Mutational analysis of a minibinder against a Nevskia acyl-CoA thioesterase

The target was an acyl-CoA thioesterase from Nevskia.

Target sequence: MSTDNKSIKFEDFAHRIDLAVRWGDVDMFGHVNNAKYFTYVESARIEYLESLGAVDGARSNVGGSVILASIGADFIAQVRYPAKLVIGTRITKIGRSSMGLLNGVFLGEQLVLAARGTLVWFDYTSQKAAPVPDHVRAAIIDREVVAPES

Starting minibinder sequence: MYFRVDVRAVADKDGNPVVEYLDPDDDDEKSVEEFLKAYEQLSPEQRERVIQQLEQAAEELAEELARRH

A model of the two together, with the target as the first chain:
């Protein structure tokens, strides 16, 4: 998948959450503390995965679960308080056991941050990576406006 | 774009997590395999902690790099 941030569009994300920036999230210069974006993205990721039936609501380790193997972000533009953000989440690639995750954080339709991660399906009974379950794979494919790569 | 943060968890020879810089454009299959080997050697409590530490390291690095820019 390309990391060209110009190719990341608001309409590419079927799953979106709204998030009002909190006053406590802002640094002394009036901008959102850059570390807080990882918390915002984590919230969006969990809601996305729960909506697919991919994660127990408490992130239980019983049965199958998704683990995060890497995380990164491009910080594109600063955001001042007050602001209402929209955080999109989509899967860009579905491998056997792994999935590529992309988040776009938008102010209006302006992309201000792009976050990427690698998720792995991990079976805590067998204590090893396992194929993404068919129902999870199907749910992702049915949901995504932009088809994930395989 | 004004800066990029990329981190991954791998185990050192003693099983302790180590933060590495990672280009998100790279195919990270090798990184995932190394992480899974380390992850499988951890206790359940350590597994939960390493995921939290991965995200915390990304946050701390983002704060550090923002101060430079």
């Amino acid at each position: 998948m390309s990391t060209d941030n110009k190719s990341i569009k608001f309409e590419d994300f079927a799953h979106r959450i709204d998030l009002a920036v909190r006053w406590g999230d802002v640094d002394m210069f009036g901008h959102v503390n850059n570390a807080k974006y990882f918390t915002y993205v984590e919230s969006a990721r969990i809601e996305y995965l729960e909506s697919l039936g991919a994660v127990d609501g408490a992130r239980s380790n019983v049965g199958g679960s998704v683990i995060l193997a890497s995380i990164g972000a491009d910080f594109i533009a600063q955001v001042r308080y007050p602001a209402k953000l929209v955080i999109g989440t989509r899967i860009t690639k579905i491998g056997r056991s792994s999935m590529g995750l992309l988040n776009g954080v938008f102010l209006g339709e302006q992309l201000v941050l792009a976050a990427r991660g690698t998720l792995v399906w991990f079976d805590y009974t067998s204590q090893k990576a396992a194929p993404v379950p068919d129902h999870v794979r199907a749910a992702i494919i049915d949901r995504e406006v932009v088809a994930p790569e395989s | 774009m004004y800066f990029r943060v990329d981190v991954r968890a791998v185990a050192d020879k003693d099983g302790n997590p180590v933060v590495e810089y990672l280009d998100p454009d790279d195919d990270d299959e090798k990184s995932v395999e190394e992480f899974l080997k380390a992850y499988e050697q951890l206790s359940p409590e350590q597994r939960e902690r390493v995921i939290q530490q991965l995200e915390q390291a990304a946050e701390e690095l983002a704060e550090e790099l923002a101060r430079r820019h």

All structures and effects on binding were predicted by computation, not measured.

Round 1 introduced V5D and P24H into the binder, and the pair was predicted to be severely damaging. Val5, in the first strand, had rested against target Phe38 and Phe75 and formed a backbone hydrogen bond with Ala73, whereas loop residue Pro24 had no consistent contact. The variant could not be placed reliably. Burying a carboxylate beside aromatic rings was a plausible cause, although proline loss could also have affected the fold.

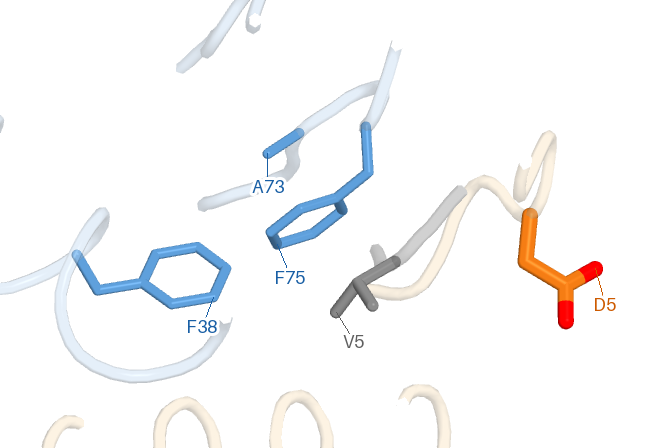
V5D overlaid on the earlier pose near target Phe38, Ala73 and Phe75, with the old side chain gray, the new one orange and target residues blue. The close-ups each come from a single predicted structure, whose polar contacts are dashed; the description keeps to bonds found in a majority of the models.

In round 2, V18A with V32L was expected to give a stronger binder. Position 18, in the second strand, stayed out of contact. In the first helix, Val32 had only grazed target Thr118 and Val120, while leucine settled against Val120, suggesting that its longer nonpolar side chain filled a gap. Binder Tyr2 also gained a hydrogen bond to target Asn5. This variant became the template.

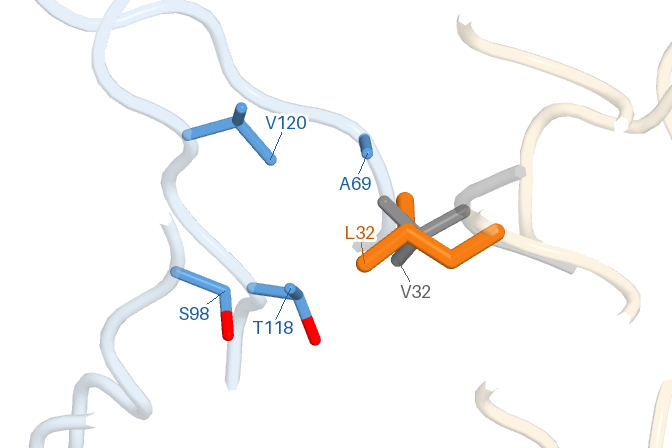
V32L with target Ala69, Thr118 and Val120.

Round 3 combined I51T and E63H, both in the second helix, and was predicted to be neutral. Threonine gave up the marginal contact of Ile51 with target Leu68, and histidine lost that of Glu63 with target Ala35. Neither original contact appeared to contribute much. The template was kept.

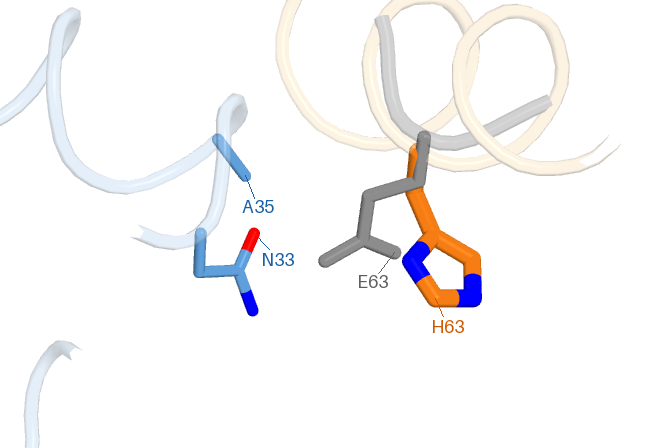
E63H with target Asn33 and Ala35.

For V7W and Y39M in round 4, the predicted effect was strongly negative. Val7 had paired through its backbone with target Ile71, and Tyr39, in the first helix, had lain against target Ile67 and Phe122. No dependable binding arrangement emerged. Tryptophan may have crowded the paired strands, or methionine may have been a poor substitute for the flat aromatic ring.

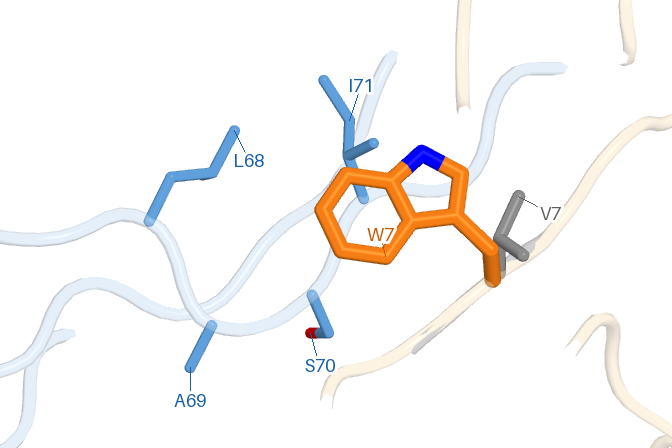
V7W with target Ala69, Ser70 and Ile71.

Round 5 tested E55L and E59W in the second helix, which were predicted to be tolerated, without a gain. Glu55 had formed a salt bridge with target Arg45 but also sat near the like-charged Glu42. Leucine removed both interactions and made only glancing contacts, so the changes may have offset each other. Trp59 retained the contact of Glu59 with target Ala35 but not with Phe38. The template was unchanged.

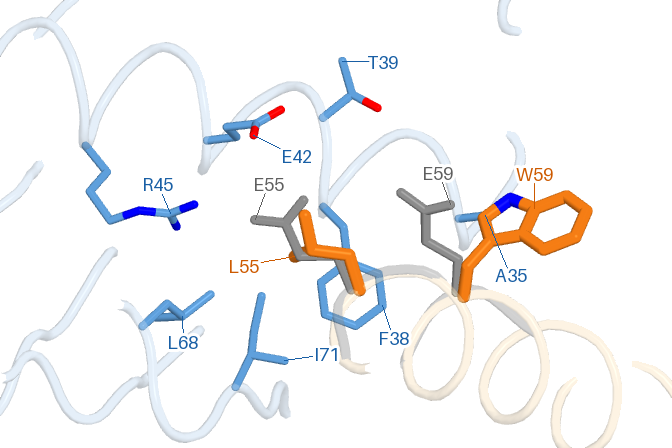
E55L and E59W with target Ala35, Phe38, Glu42 and Arg45.

The round 6 variant, F3M with R4L in the first strand, was expected to be a weaker binder. Met3 preserved the backbone pairing and side-chain contact with target Phe75 and also reached Asn34. Leu4, however, only brushed target Ala73 and Asp74 and could not reproduce the salt bridge from Arg4 to Asp74. That lost charge pair was the more evident explanation.

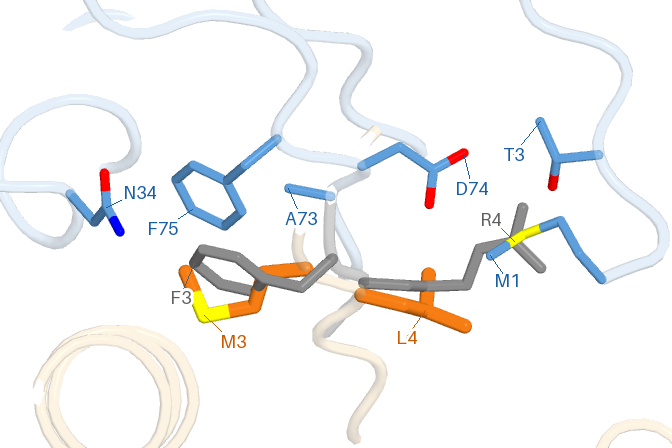
F3M and R4L with target Asn34, Asp74 and Phe75.

In round 7, I51L and E63L together were predicted to be advantageous. Where Ile51 had skimmed target Leu68, leucine made a firm contact with Ile67. Leu63 stayed against target Ala35, offering that small nonpolar residue an uncharged partner. Binder Tyr2 regained backbone pairing with target Phe75, although the salt bridge between binder Glu55 and target Arg45 disappeared. Better hydrophobic matching probably outweighed that loss, and both mutations entered the template.

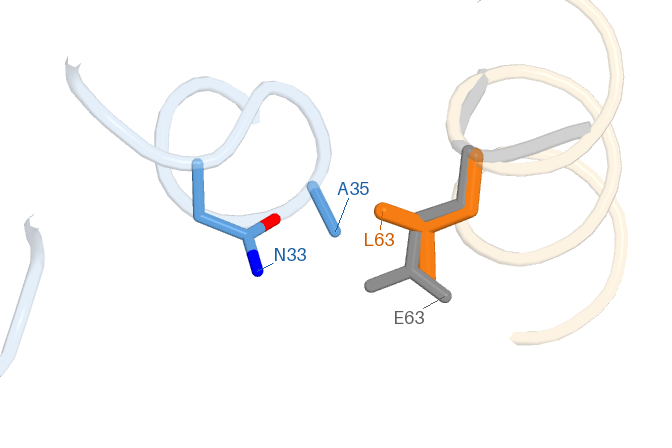
E63L with target Asn33 and Ala35.

Round 8 paired R4M with L51N and was predicted to be deleterious. Met4 still lay against target Asp74 but lacked the charge for a salt bridge. The shorter, polar Asn51 lost contact with target Ile67, and nearby binder Arg47 lost its hydrogen bond to target Gln127. Either mutation could have been responsible, though this was again an unfavorable prediction for a variant lacking Arg4.

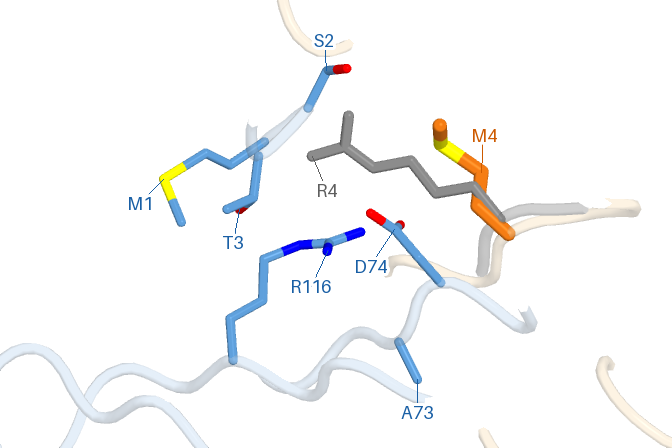
R4M with target Ala73, Asp74 and Arg116.

R8M and L32M, in round 9, were expected to weaken binding greatly. Met8, in the first strand, contacted target Ser70 as arginine had. Met32 turned from target Val120 toward Ala69 and Thr118, while the binder's second helix lost contacts with target Ile71 and Phe38. Leucine may have seated the binder better than flexible methionine, but these shifts did not fully explain the size of the effect.

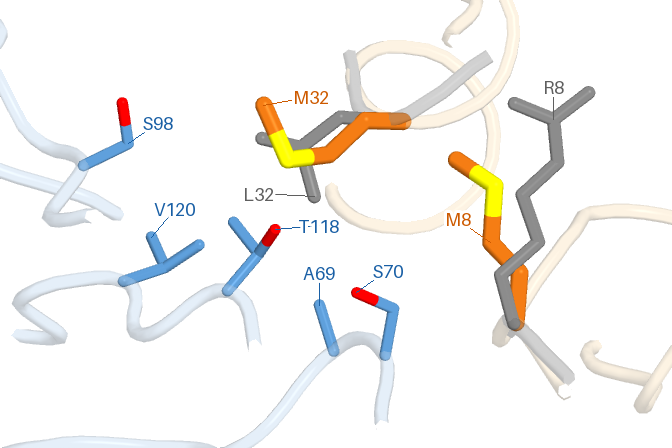
R8M and L32M with target Ala69, Ser70, Thr118 and Val120.

Round 10 brought V5R and E55Q, with a sharply negative predicted effect. Arg5 lost the backbone hydrogen bond to target Ala73 and the contact with Phe75, retaining only a slight touch on Gly72. Binder Tyr2 also lost its pairing with target Phe75. Gln55 removed the repulsion with target Glu42 but left Ile71. Together with round 1, this suggested that charge of either sign was unsuitable at position 5.

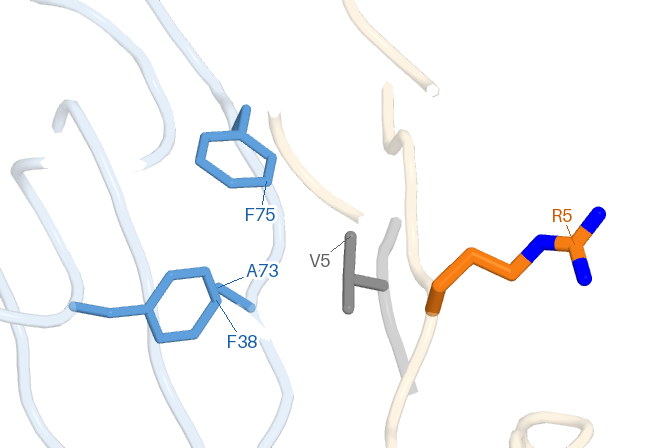
V5R with target Phe38, Ala73 and Phe75.

With F3L and L63K, the round 11 variant was expected to bind more weakly. Leu3 maintained both backbone and side-chain interactions with target Phe75, and Lys63 remained against Ala35. Neighboring contacts shifted, including the loss of those from binder Val7 and Glu55 to target Ile71. Lysine may have suited the alanine less well than leucine did, but the contacts offered no clear explanation.

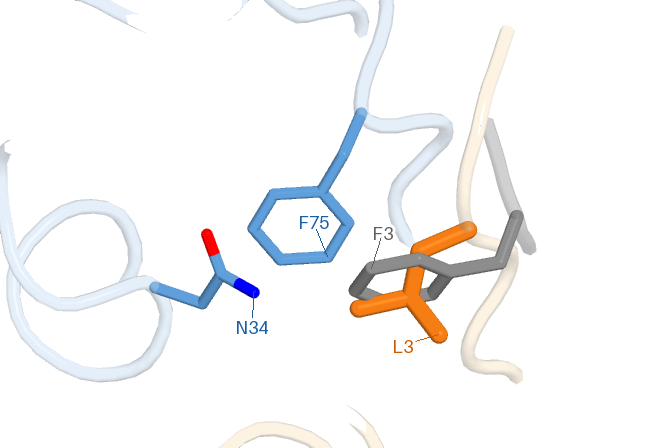
F3L with target Asn34 and Phe75.

Round 12 combined A58V and E59W and was predicted to be highly damaging. Ala58, in the second helix, had fitted against target Phe38 and Ile71, whereas valine contacted Ser70 and Ile71. Trp59 left target Ala35 and extended across Phe38, Glu42, Arg45, Leu68 and Ile71. Since E59W had been tolerated in round 5, albeit in another background, the likelier inference was that valine was too bulky and displaced the helix.

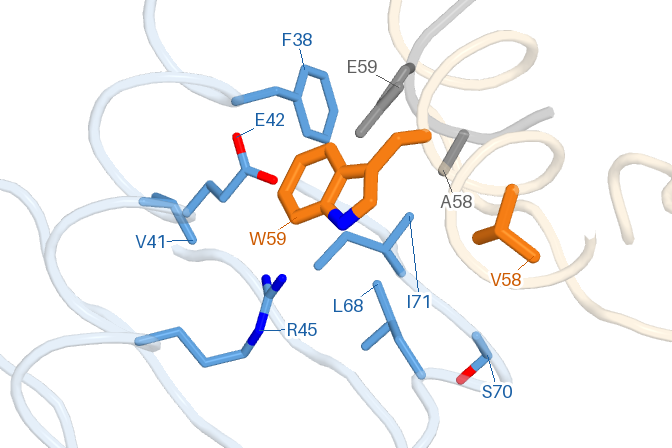
A58V and E59W, with the old binder overlaid on the new pose, near target Phe38, Glu42, Arg45 and Ile71.

In round 13, F35H and Y39D in the first helix were predicted to be strongly deleterious. In earlier models, Phe35 had contacted target Ala69, and Tyr39 had covered Ile67 and Phe122. The variant's position on the target was uncertain, so new contacts could not be assigned. Both mutations put more polar groups against a hydrophobic surface, which probably disfavored its burial.

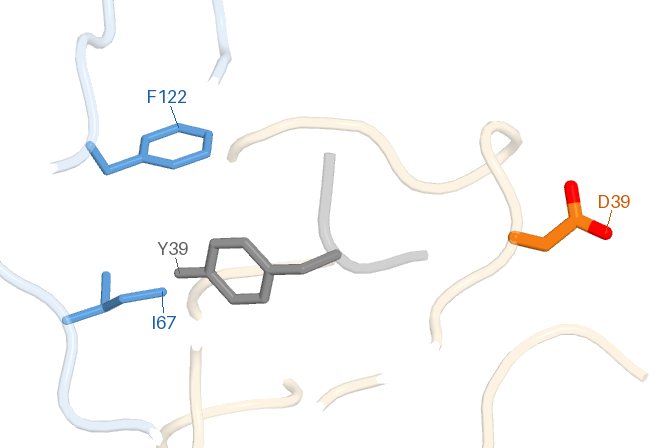
Y39D overlaid on the earlier pose near target Ile67 and Phe122.

The predicted effect of R47K and E59L in round 14 was negative. Lys47, in the second helix, kept the contact with target Phe122 and the hydrogen bond to Gln127. Leu59 met target Ala35 and Phe38 just as glutamate had. The unchanged contacts left the decline unexplained.

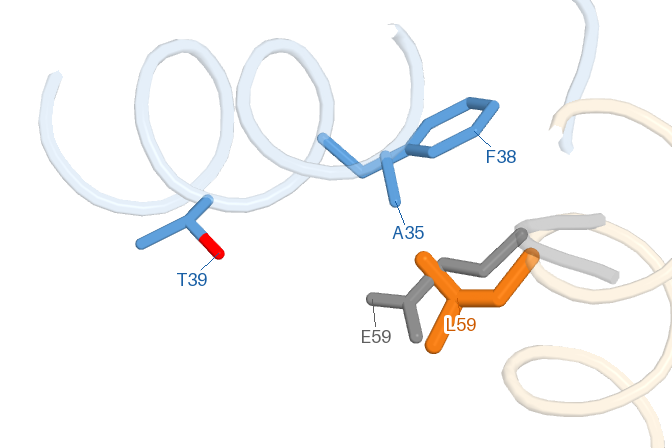
E59L with target Ala35, Phe38 and Thr39.

Round 15 introduced E55A and E59A, and a weaker binder was expected. Ala55 avoided the like charge of target Glu42 but no longer reached Ile71, and Ala59 scarcely met target Ala35 and Phe38. The glutamates had apparently supplied useful contact surface through their carbon chains, and relieving the repulsion did not compensate for shortening both.

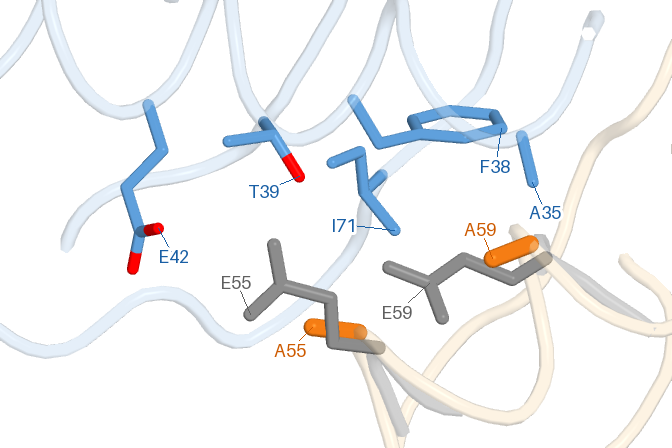
E55A and E59A with target Ala35, Phe38, Glu42 and Ile71.

For round 16, V7F with A66E was predicted to be very damaging. Phe7 retained the backbone hydrogen bond to target Ile71 but lost the side-chain contact that valine had made. Ala66, near the end of the second helix, had lightly touched target Asn34, while glutamate brought a negative charge close to Asp27. Binder Tyr2 also came unpaired from target Phe75. Both repulsion and, as in round 4, aromatic bulk at position 7 were plausible causes.

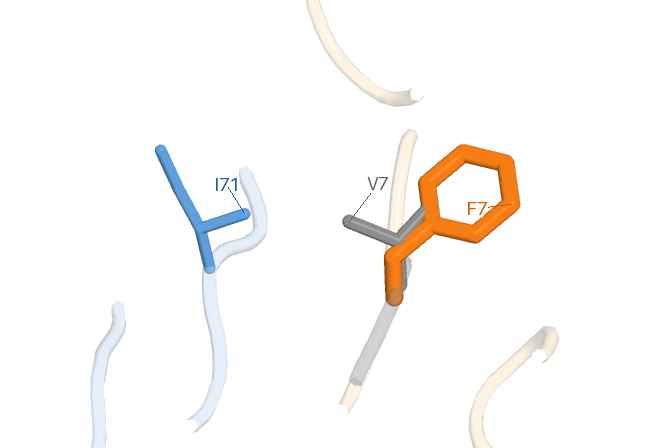
V7F with target Ile71.

M1H and L54I, in round 17, were predicted to be deleterious. At the binder's N-terminus, His1 kept the contact with target Asp74 and added Ile76. In the second helix, Leu54 had spanned target Ala69, Ser70 and Ile71, but isoleucine reached only Ala69. Branching nearer the backbone probably reduced coverage of this strand, and the return of the salt bridge from binder Glu55 to target Arg45 did not make up for it.

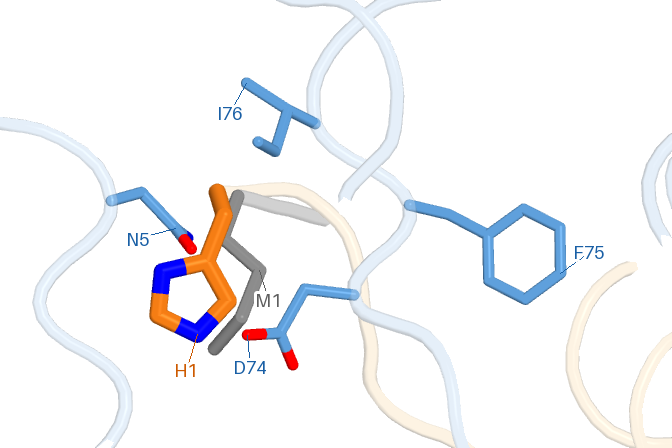
M1H with target Asp74, Phe75 and Ile76.

Round 18 tested F3I and A9L in the first strand, a combination predicted to be beneficial. Ile3 preserved the backbone pairing and side-chain contact with target Phe75. Ala9 had engaged target Ala69 through its backbone, and leucine added a nonpolar contact to that bond. Binder Asp6 gained a salt bridge with target Arg116, although binder Arg4 also approached that positive charge. The added contacts and the strand preference of isoleucine may each have helped. This variant became the template.

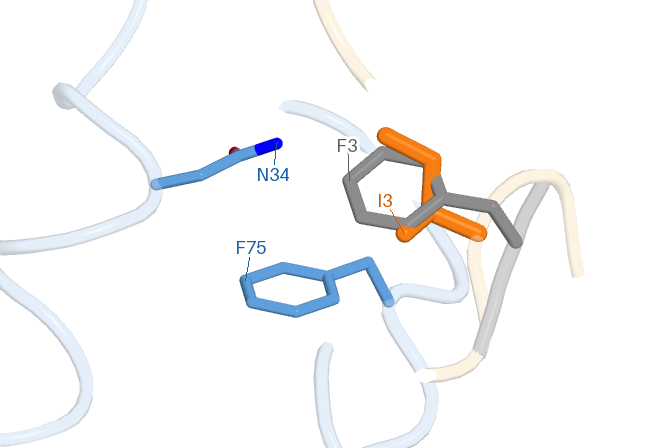
F3I with target Asn34 and Phe75.

In round 19, Y2E with L63A was expected to yield a weaker binder. Tyr2, in the first strand, had hydrogen-bonded to target Asn34, paired with the Phe75 backbone and lain along Phe75 through Gln78. Glutamate kept only the Ile76 contact and gained a hydrogen bond to target Asn5, while placing a like charge near Asp74. Ala63 fell short of target Ala35. Both changes reduced contact, with the more extensive loss at position 2.

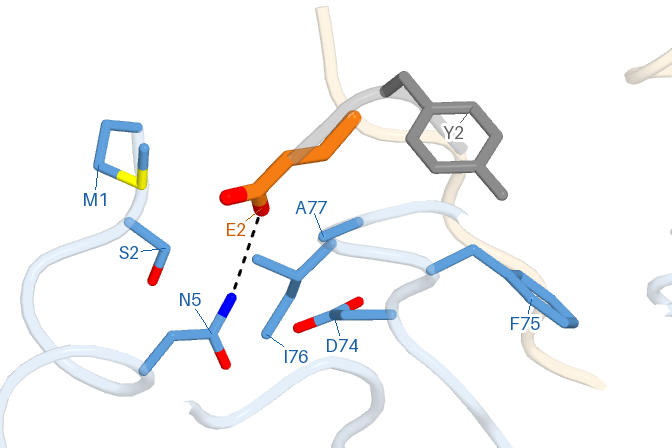
Y2E with target Asn5, Asp74, Phe75 and Ile76.

The best design overall was the round 18 template, carrying F3I, A9L, V18A, V32L, I51L and E63L. Its interface was modelled with confidence, and it was expected to be a much stronger binder than the starting design.

Final sequence: MYIRVDVRLVADKDGNPAVEYLDPDDDDEKSLEEFLKAYEQLSPEQRERVLQQLEQAAEELALELARRH

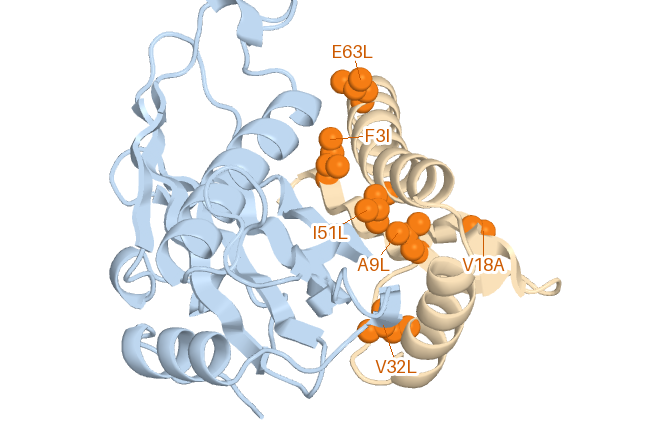
The final complex, with the target pale blue, the binder pale orange and side chains differing from the start shown as orange spheres.

Although mutations were only tested in pairs, the predictions favored a binder strand paired with the target backbone at Ala69, Ile71, Ala73 and Phe75. On that strand they favored tyrosine at position 2, isoleucine at 3, compact valines at 5 and 7, and leucine at 9, with Arg4 and Asp6 complementing target Asp74 and Arg116. On the binder helices, they favored Leu32 against target Val120, aromatic Tyr39 and Leu51 against Ile67, Leu54 across Leu68 to Ile71, a small Ala58 beside Phe38, and Leu63 against Ala35. Positions 55 and 59 accepted glutamates or large nonpolar residues better than a pair of alanines. The predictions argued against charge at position 5, extra bulk at 7 or 58, loss of the positive charge at 4, polar replacements at 35 and 39, and acidic residues at 2 or 66 near the target's aspartates.